# Fitting a nanobody to a YlxR family protein

A proline in a loop near the end of the target's chain sat among tyrosine, tryptophan, alanine and aspartate residues of the starting nanobody. The target was a YlxR family protein from Coriobacteriia. None of these nanobodies was made or assayed, so all structures and outcomes are computed.

Target sequence: MSQQRKQPIRTCIACRSTSDKRKLLRIVKGTDGHIDCDATGKCAGRGAYLCPVTACFEMARKRRLLDRALKTSLNNDDYQRLQDQFKALIESEVPGLGTVN

Starting nanobody: QVQLQESGGGLVQAGGSLRLSCAASGSNFYIIASGWYRQAPGKEREFVATISRFRPTKYADSVKGRFTISRDNAKNTVYLQMNSLKPEDTAVYYCAVKTLPIFRYKSSYDYWGQGTQVTVSS

In silico complex, binder last:
Amino acid sequence: MSQQRKQPIRTCIACRSTSDKRKLLRIVKGTDGHIDCDATGKCAGRGAYLCPVTACFEMARKRRLLDRALKTSLNNDDYQRLQDQFKALIESEVPGLGTVN
Amino acid sequence: QVQLQESGGGLVQAGGSLRLSCAASGSNFYIIASGWYRQAPGKEREFVATISRFRPTKYADSVKGRFTISRDNAKNTVYLQMNSLKPEDTAVYYCAVKTLPIFRYKSSYDYWGQGTQVTVSS
């Protein structure tokens, strides 16, 4: 009997590093055609993965890597919206959490 | 609006274990970070543990190796497994979460539970 299934491995479209997909931030083109950061990791649609760091998103935006990965055209407003969503997800901290180190 | 319900507190002898749960309910949200805090009588609330989607899991030094934070995203629930409990762990334990609305992404919202009493007798 298998004990537990490992999560699939995904590659960051920017830096090409590989990781458990739960450690990457997914950007999805949903079945409705909208493109959003997918905080759940489970939205239906074509997805692309990025390391949860600003440098990887900035490279994807600069080189339009999401257009290639999602097989669609994104305009500057799309990239700005995605950047705001991306930043909100990666900068999350619980309230009142001091430095615990 | 999100509401938090803590459970699992109670009275336990030193060396014992308790598992706290914090269940989040509501609509139009998902949890991106969670934490546990505690407050003993006459003391300031102190950090215990945090777990988040993308930041490292962290513990207060006083609980490292004894407490484990975990989460079940399908149930919107965060847990604190407390082992090798000491009288010094006696406190009201609070969970806190940070959420984002589904399809809204510029603001996050912070919520606190009502607290659950943990009492560790010697």

Numbering runs sequentially along each chain and follows no antibody scheme. Residues belong to the nanobody unless marked as the target's.

That proline, target Pro95, met framework residues Tyr37 and Trp112, along with Ala96 and Asp110 of the CDR3 loop. In CDR2, Phe54 rested against a hydrophobic patch formed by target Leu24, Leu25, Pro52, Leu89 and Ile90. Each candidate was built from and compared with the current lead, initially this starting design.

## 1. G35H/L100I/Y105N

G35H/L100I/Y105N was predicted to be harmful. Gly35 in CDR1 had grazed target Val94, while CDR3 residues Leu100 and Tyr105 had leaned on target Leu89 and Gln85, respectively. The candidate could not be placed reliably, and no single mutation could be blamed.

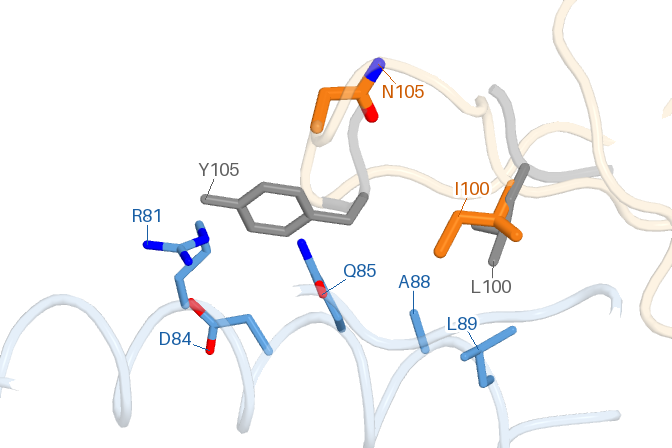
Y105N and L100I near target Gln85, Ala88 and Leu89, with old side chains gray, new ones orange and target residues blue. Throughout, dashed lines are the polar contacts of just the one model drawn; the description keeps to bonds found in a majority of the models.

## 2. K98R

K98R came out behind in the prediction. Lys98 in CDR3 had lain against target Ser92 and Glu93, whereas arginine left the binding geometry uncertain. Both residues are positive, so the broader tip of arginine may have fitted this loop poorly.

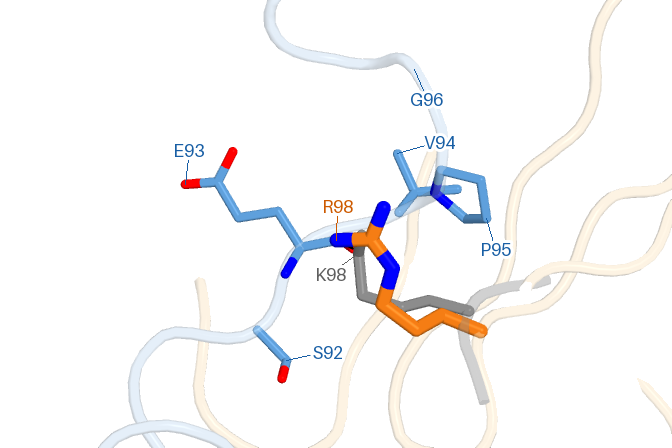
K98R beside the target stretch from Ser92 to Gly96.

## 3. I32N/A96F/K98W

I32N/A96F/K98W was expected to hurt badly. Ile32 in CDR1 had touched target Ser92, while Ala96 and Lys98 had met the same target loop. No dependable arrangement emerged. Crowding by the new rings was plausible, as was lost packing at position 32.

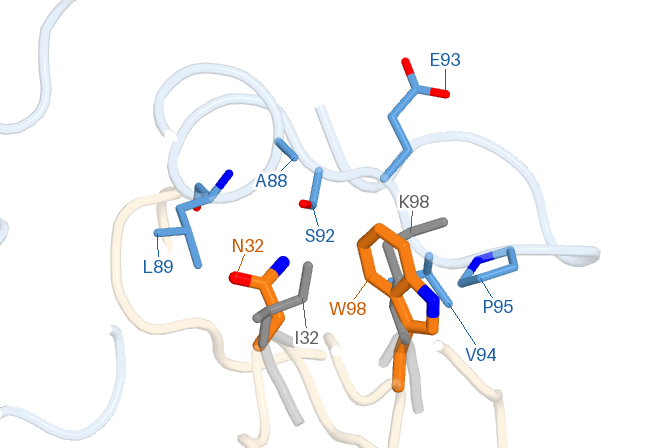
K98W and I32N with target Leu89, Ser92, Glu93 and Pro95.

## 4. R53L

R53L was predicted to be harmless, but brought no gain and was not kept. Arg53 in CDR2 had hydrogen-bonded to the backbone of target Ala39. Leucine rested against that residue instead, perhaps making up for the lost bond.

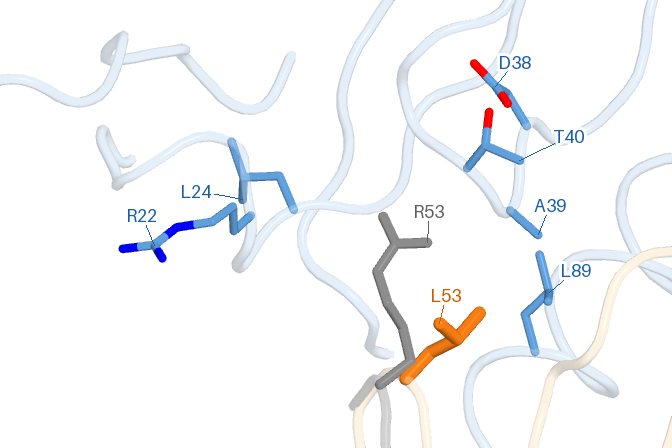
R53L near target Arg22, Leu24 and Ala39.

## 5. F54I/K98Y/D110P

F54I/K98Y/D110P was predicted to destabilize the complex greatly. It took the aromatic ring from the target's hydrophobic patch and replaced CDR3 side chains that had met target Ser92, Glu93 and Pro95. Proline might also have distorted CDR3, but the new structure was too uncertain to tell.

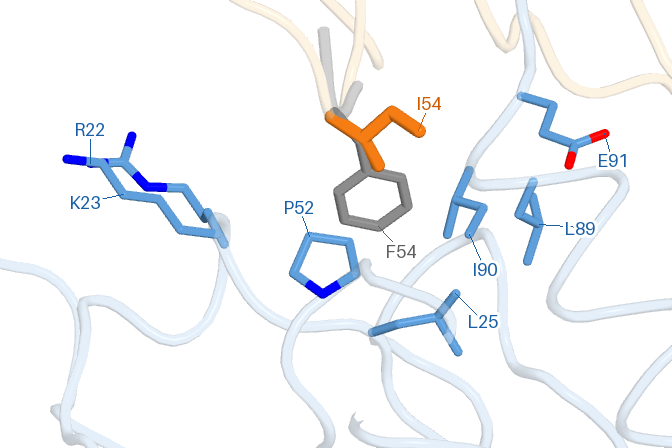
F54I, laid onto the earlier design's pose, with target Leu25, Pro52, Leu89 and Ile90.

## 6. Y30K/F54N/L100I

The prediction put Y30K/F54N/L100I far behind. Tyr30 in CDR1 had covered target Ala39, and Leu100 had met target Leu89. The new contacts were unresolved. Polar asparagine seemed a poor match for the patch around Phe54, although its effect was not isolated.

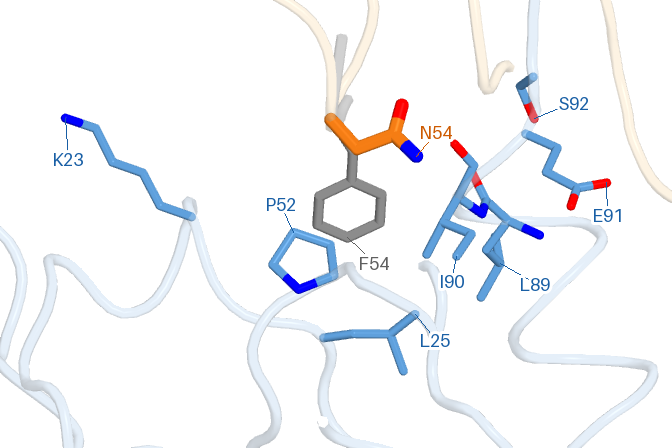
F54N, laid onto the earlier design's pose, among target Leu25, Pro52, Leu89 and Ile90.

## 7. R55I

R55I came out level in the prediction, leaving the current lead in place. Arg55 in CDR2 had formed a salt bridge with target Glu93. Isoleucine lost the bridge but stayed against the glutamate, and Ile32 picked up target Leu89. The charge pair therefore looked dispensable here.

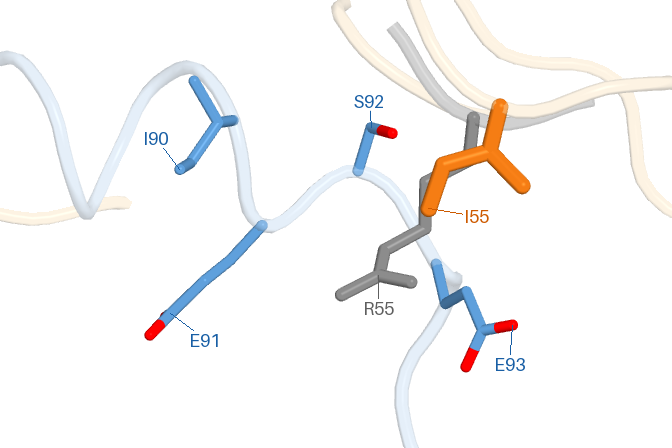
R55I beside target Glu91, Ser92 and Glu93.

## 8. R55K

R55K was expected neither to help nor to hurt, and was set aside. Lysine preserved the salt bridge with target Glu93 and also reached target Glu91. Since isoleucine had served about as well, packing may have mattered more than charge.

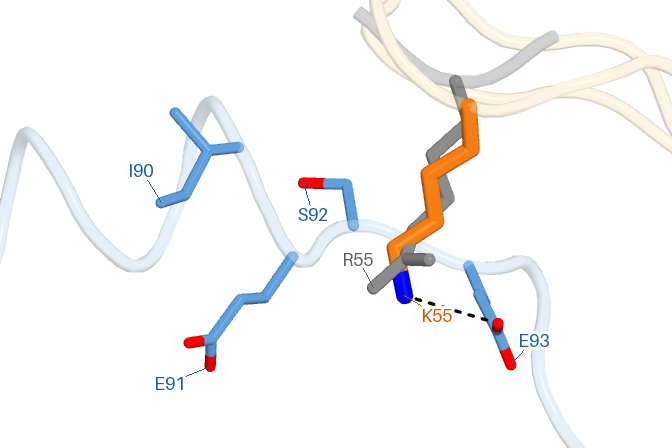
R55K with the target stretch from Ile90 to Glu93.

## 9. Y30L/S34V/F54S

Y30L/S34V/F54S was predicted to be very harmful. Tyr30 had met target Ala39, and Ser34 in CDR1 had only brushed target Val94. The candidate had no trustworthy placement. A small, polar serine at position 54 could have left the hydrophobic patch uncovered, though the other mutations may have contributed.

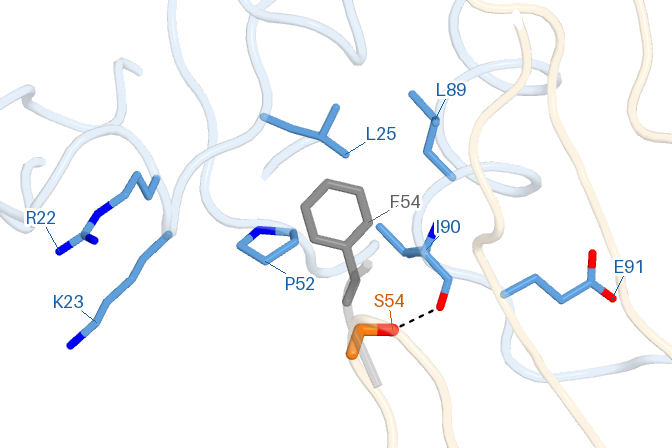
F54S among target Leu25, Pro52, Leu89 and Ile90.

## 10. K58I

K58I was neutral in the prediction and was not carried forward. Neither side chain at this CDR2 position held a lasting target contact. Elsewhere, Trp112 gained target Gly96 while Ile32 lost target Ser92.

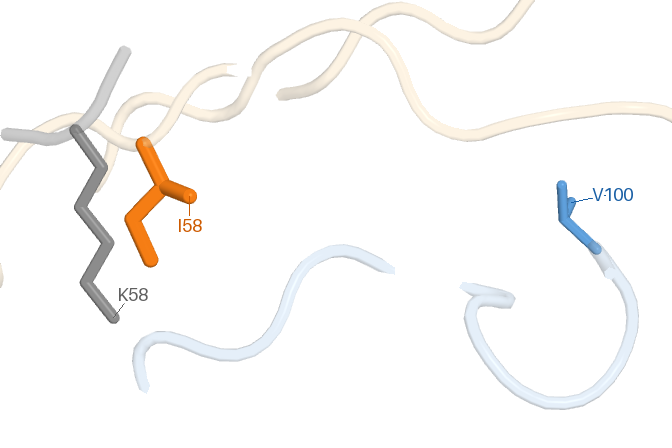
K58I with target Val100.

## 11. S52A/I102P/S108T

S52A/I102P/S108T came out ahead in the prediction and became the current lead. None of the replaced residues had engaged the target consistently. Ala52 in CDR2 now brushed target Ser92, Pro102 in CDR3 grazed target Thr40 and Cys43, and Thr108 found no regular partner. Arg55 also gained target Glu91.

These light contacts did not readily explain the gain. Proline may have steadied CDR3 by restricting its backbone, but the mutations were never separated.

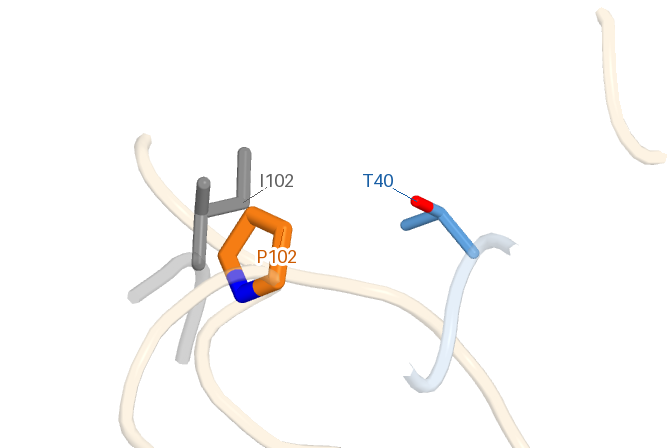
I102P near target Thr40, with the old binder laid onto the new pose.

## 12. R104W

R104W was predicted to destabilize the complex. In the current lead, Arg104 in CDR3 formed salt bridges with target Asp32 and Asp36 and lay against target His34. Tryptophan kept none of these, suggesting that this acidic spot favored a positive side chain. Other contacts shifted too: Tyr30 gained target Cys43, while Lys58 lost a salt bridge it had acquired with target Glu93.

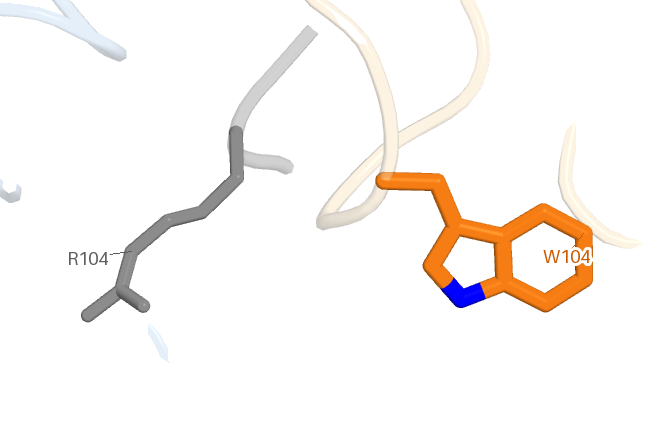
R104W, with the old binder laid onto the new pose and no target residue close enough to draw.

## 13. Y105F

Y105F was expected to help greatly, and this candidate became the current lead. Phenylalanine retained the packing against target Gln85 and Leu89 and the hydrogen bond from its own backbone to that glutamine. It gave up contact with target Cys37 and the tyrosine's bond to the backbone of target Gln85.

Elsewhere, Arg53 gained a hydrogen bond to the backbone of target Arg22, and Ala96 regained target Pro95. Removing the hydroxyl may have spared the cost of burying a polar group or let the nanobody settle more favorably.

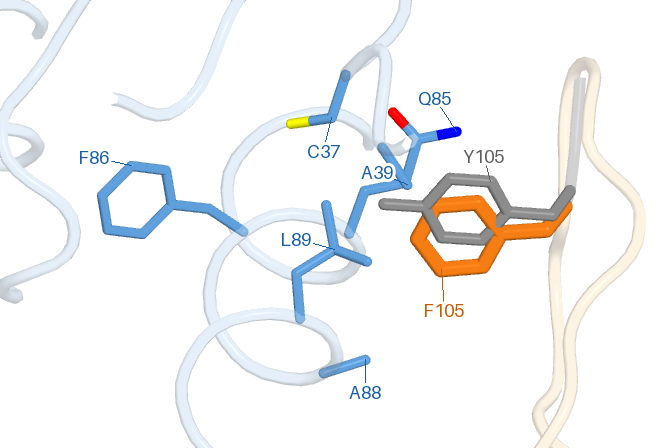
Y105F with target Cys37, Gln85 and Leu89.

## 14. R53N/R55G/S107P

R53N/R55G/S107P fell far behind in the prediction. Arg53 had bonded to the backbone of target Arg22 and Leu24, Arg55 had engaged target Glu91 and Glu93, and Ser107 in CDR3 had lacked a regular partner. No credible binding arrangement remained. Lost reach in CDR2 or a proline-induced kink could have been responsible.

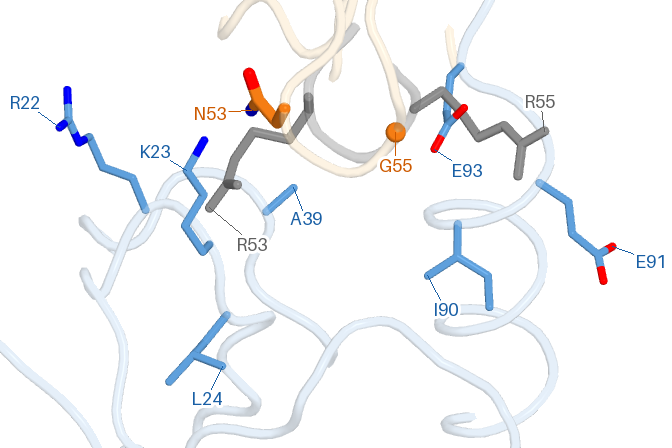
R55G and R53N with target Arg22, Leu24, Glu91 and Glu93.

## 15. S34A/G35V/F103S

S34A/G35V/F103S was predicted to be strongly harmful. Val35 pressed against target Val94, Ala34 had no stable contact, and Ser103 in CDR3 only skimmed target Cys43, which phenylalanine had covered. Despite some gains elsewhere, Ala33 and Arg55 lost their packing against target Glu93, and Tyr37 lost target Val94. Added bulk at position 35 may have displaced the target loop, though the missing ring could also have mattered.

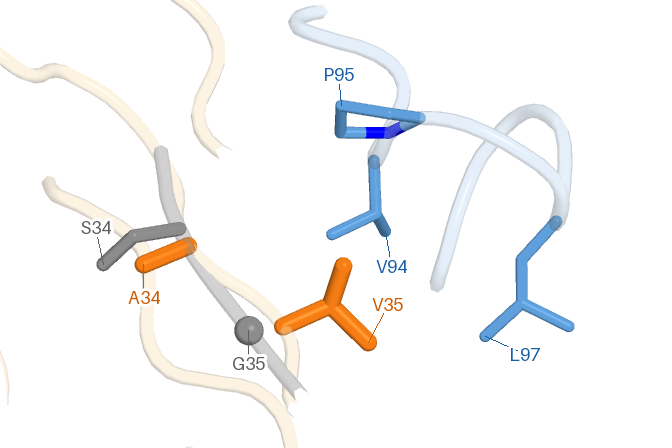
G35V and S34A beside target Val94, Pro95 and Leu97.

## 16. S34F/G35F/F54Y

S34F/G35F/F54Y was expected to hurt severely. Phe34 found no lasting partner, and Tyr54 lost target Ile90. Phe35 reached target Ser92, Glu93 and Pro95, but Ile32 and Ala33 lost their packing on that loop, and Tyr37 lost its hydrogen bond to it. New contacts at position 35 again seemed to come at the expense of existing ones.

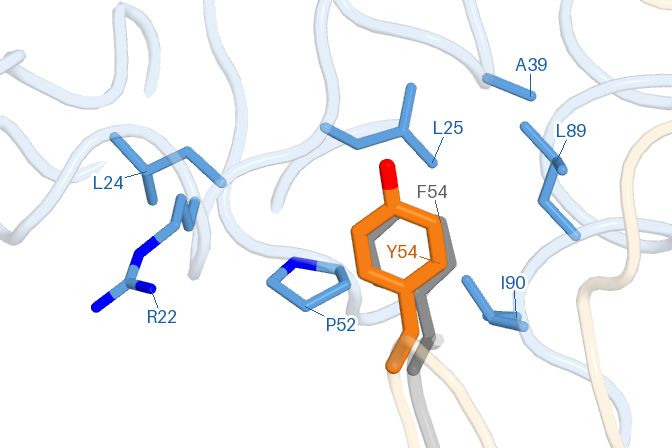
F54Y among target Leu25, Pro52, Leu89 and Ile90.

## The final design and what the target wants

Candidate 13, carrying S52A/I102P/Y105F/S108T, was the best overall. It came out far ahead of the start in the prediction, with a confidently modelled interface.

Final nanobody: QVQLQESGGGLVQAGGSLRLSCAASGSNFYIIASGWYRQAPGKEREFVATIARFRPTKYADSVKGRFTISRDNAKNTVYLQMNSLKPEDTAVYYCAVKTLPPFRFKSTYDYWGQGTQVTVSS

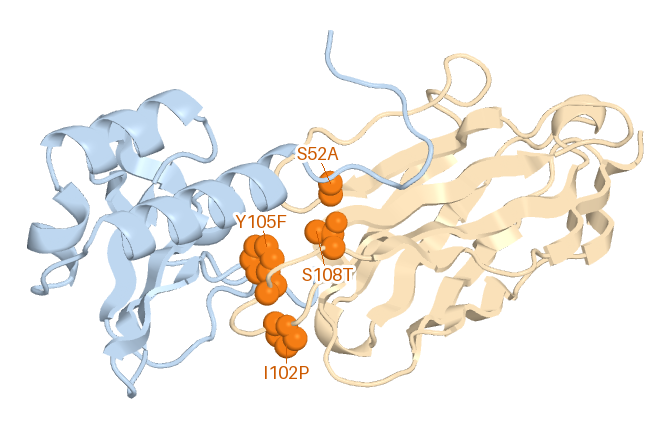
The whole final complex, with the target pale blue, the binder pale orange and side chains that differ from the start as orange spheres.

The clearest predicted preferences came from single mutations: phenylalanine over tyrosine at 105 against target Gln85 and Leu89, arginine over tryptophan at 104 beside target Asp32 and Asp36, and lysine over arginine at 98. Ala52, Pro102 and Thr108 were favored as a group. Tyr37, Ala96, Asp110 and Trp112 surrounded target Pro95, while Phe54 covered the hydrophobic patch.

Positions 53, 55 and 58 tolerated the single replacements tried on the starting design. The predictions disfavored every candidate that replaced Phe54, enlarged Gly35 or shortened both CDR2 arginines, although other mutations always accompanied those changes. Overall, they favored nonpolar rings on the target's hydrophobic surfaces, a positive charge at its aspartates, and room for its proline-bearing loop.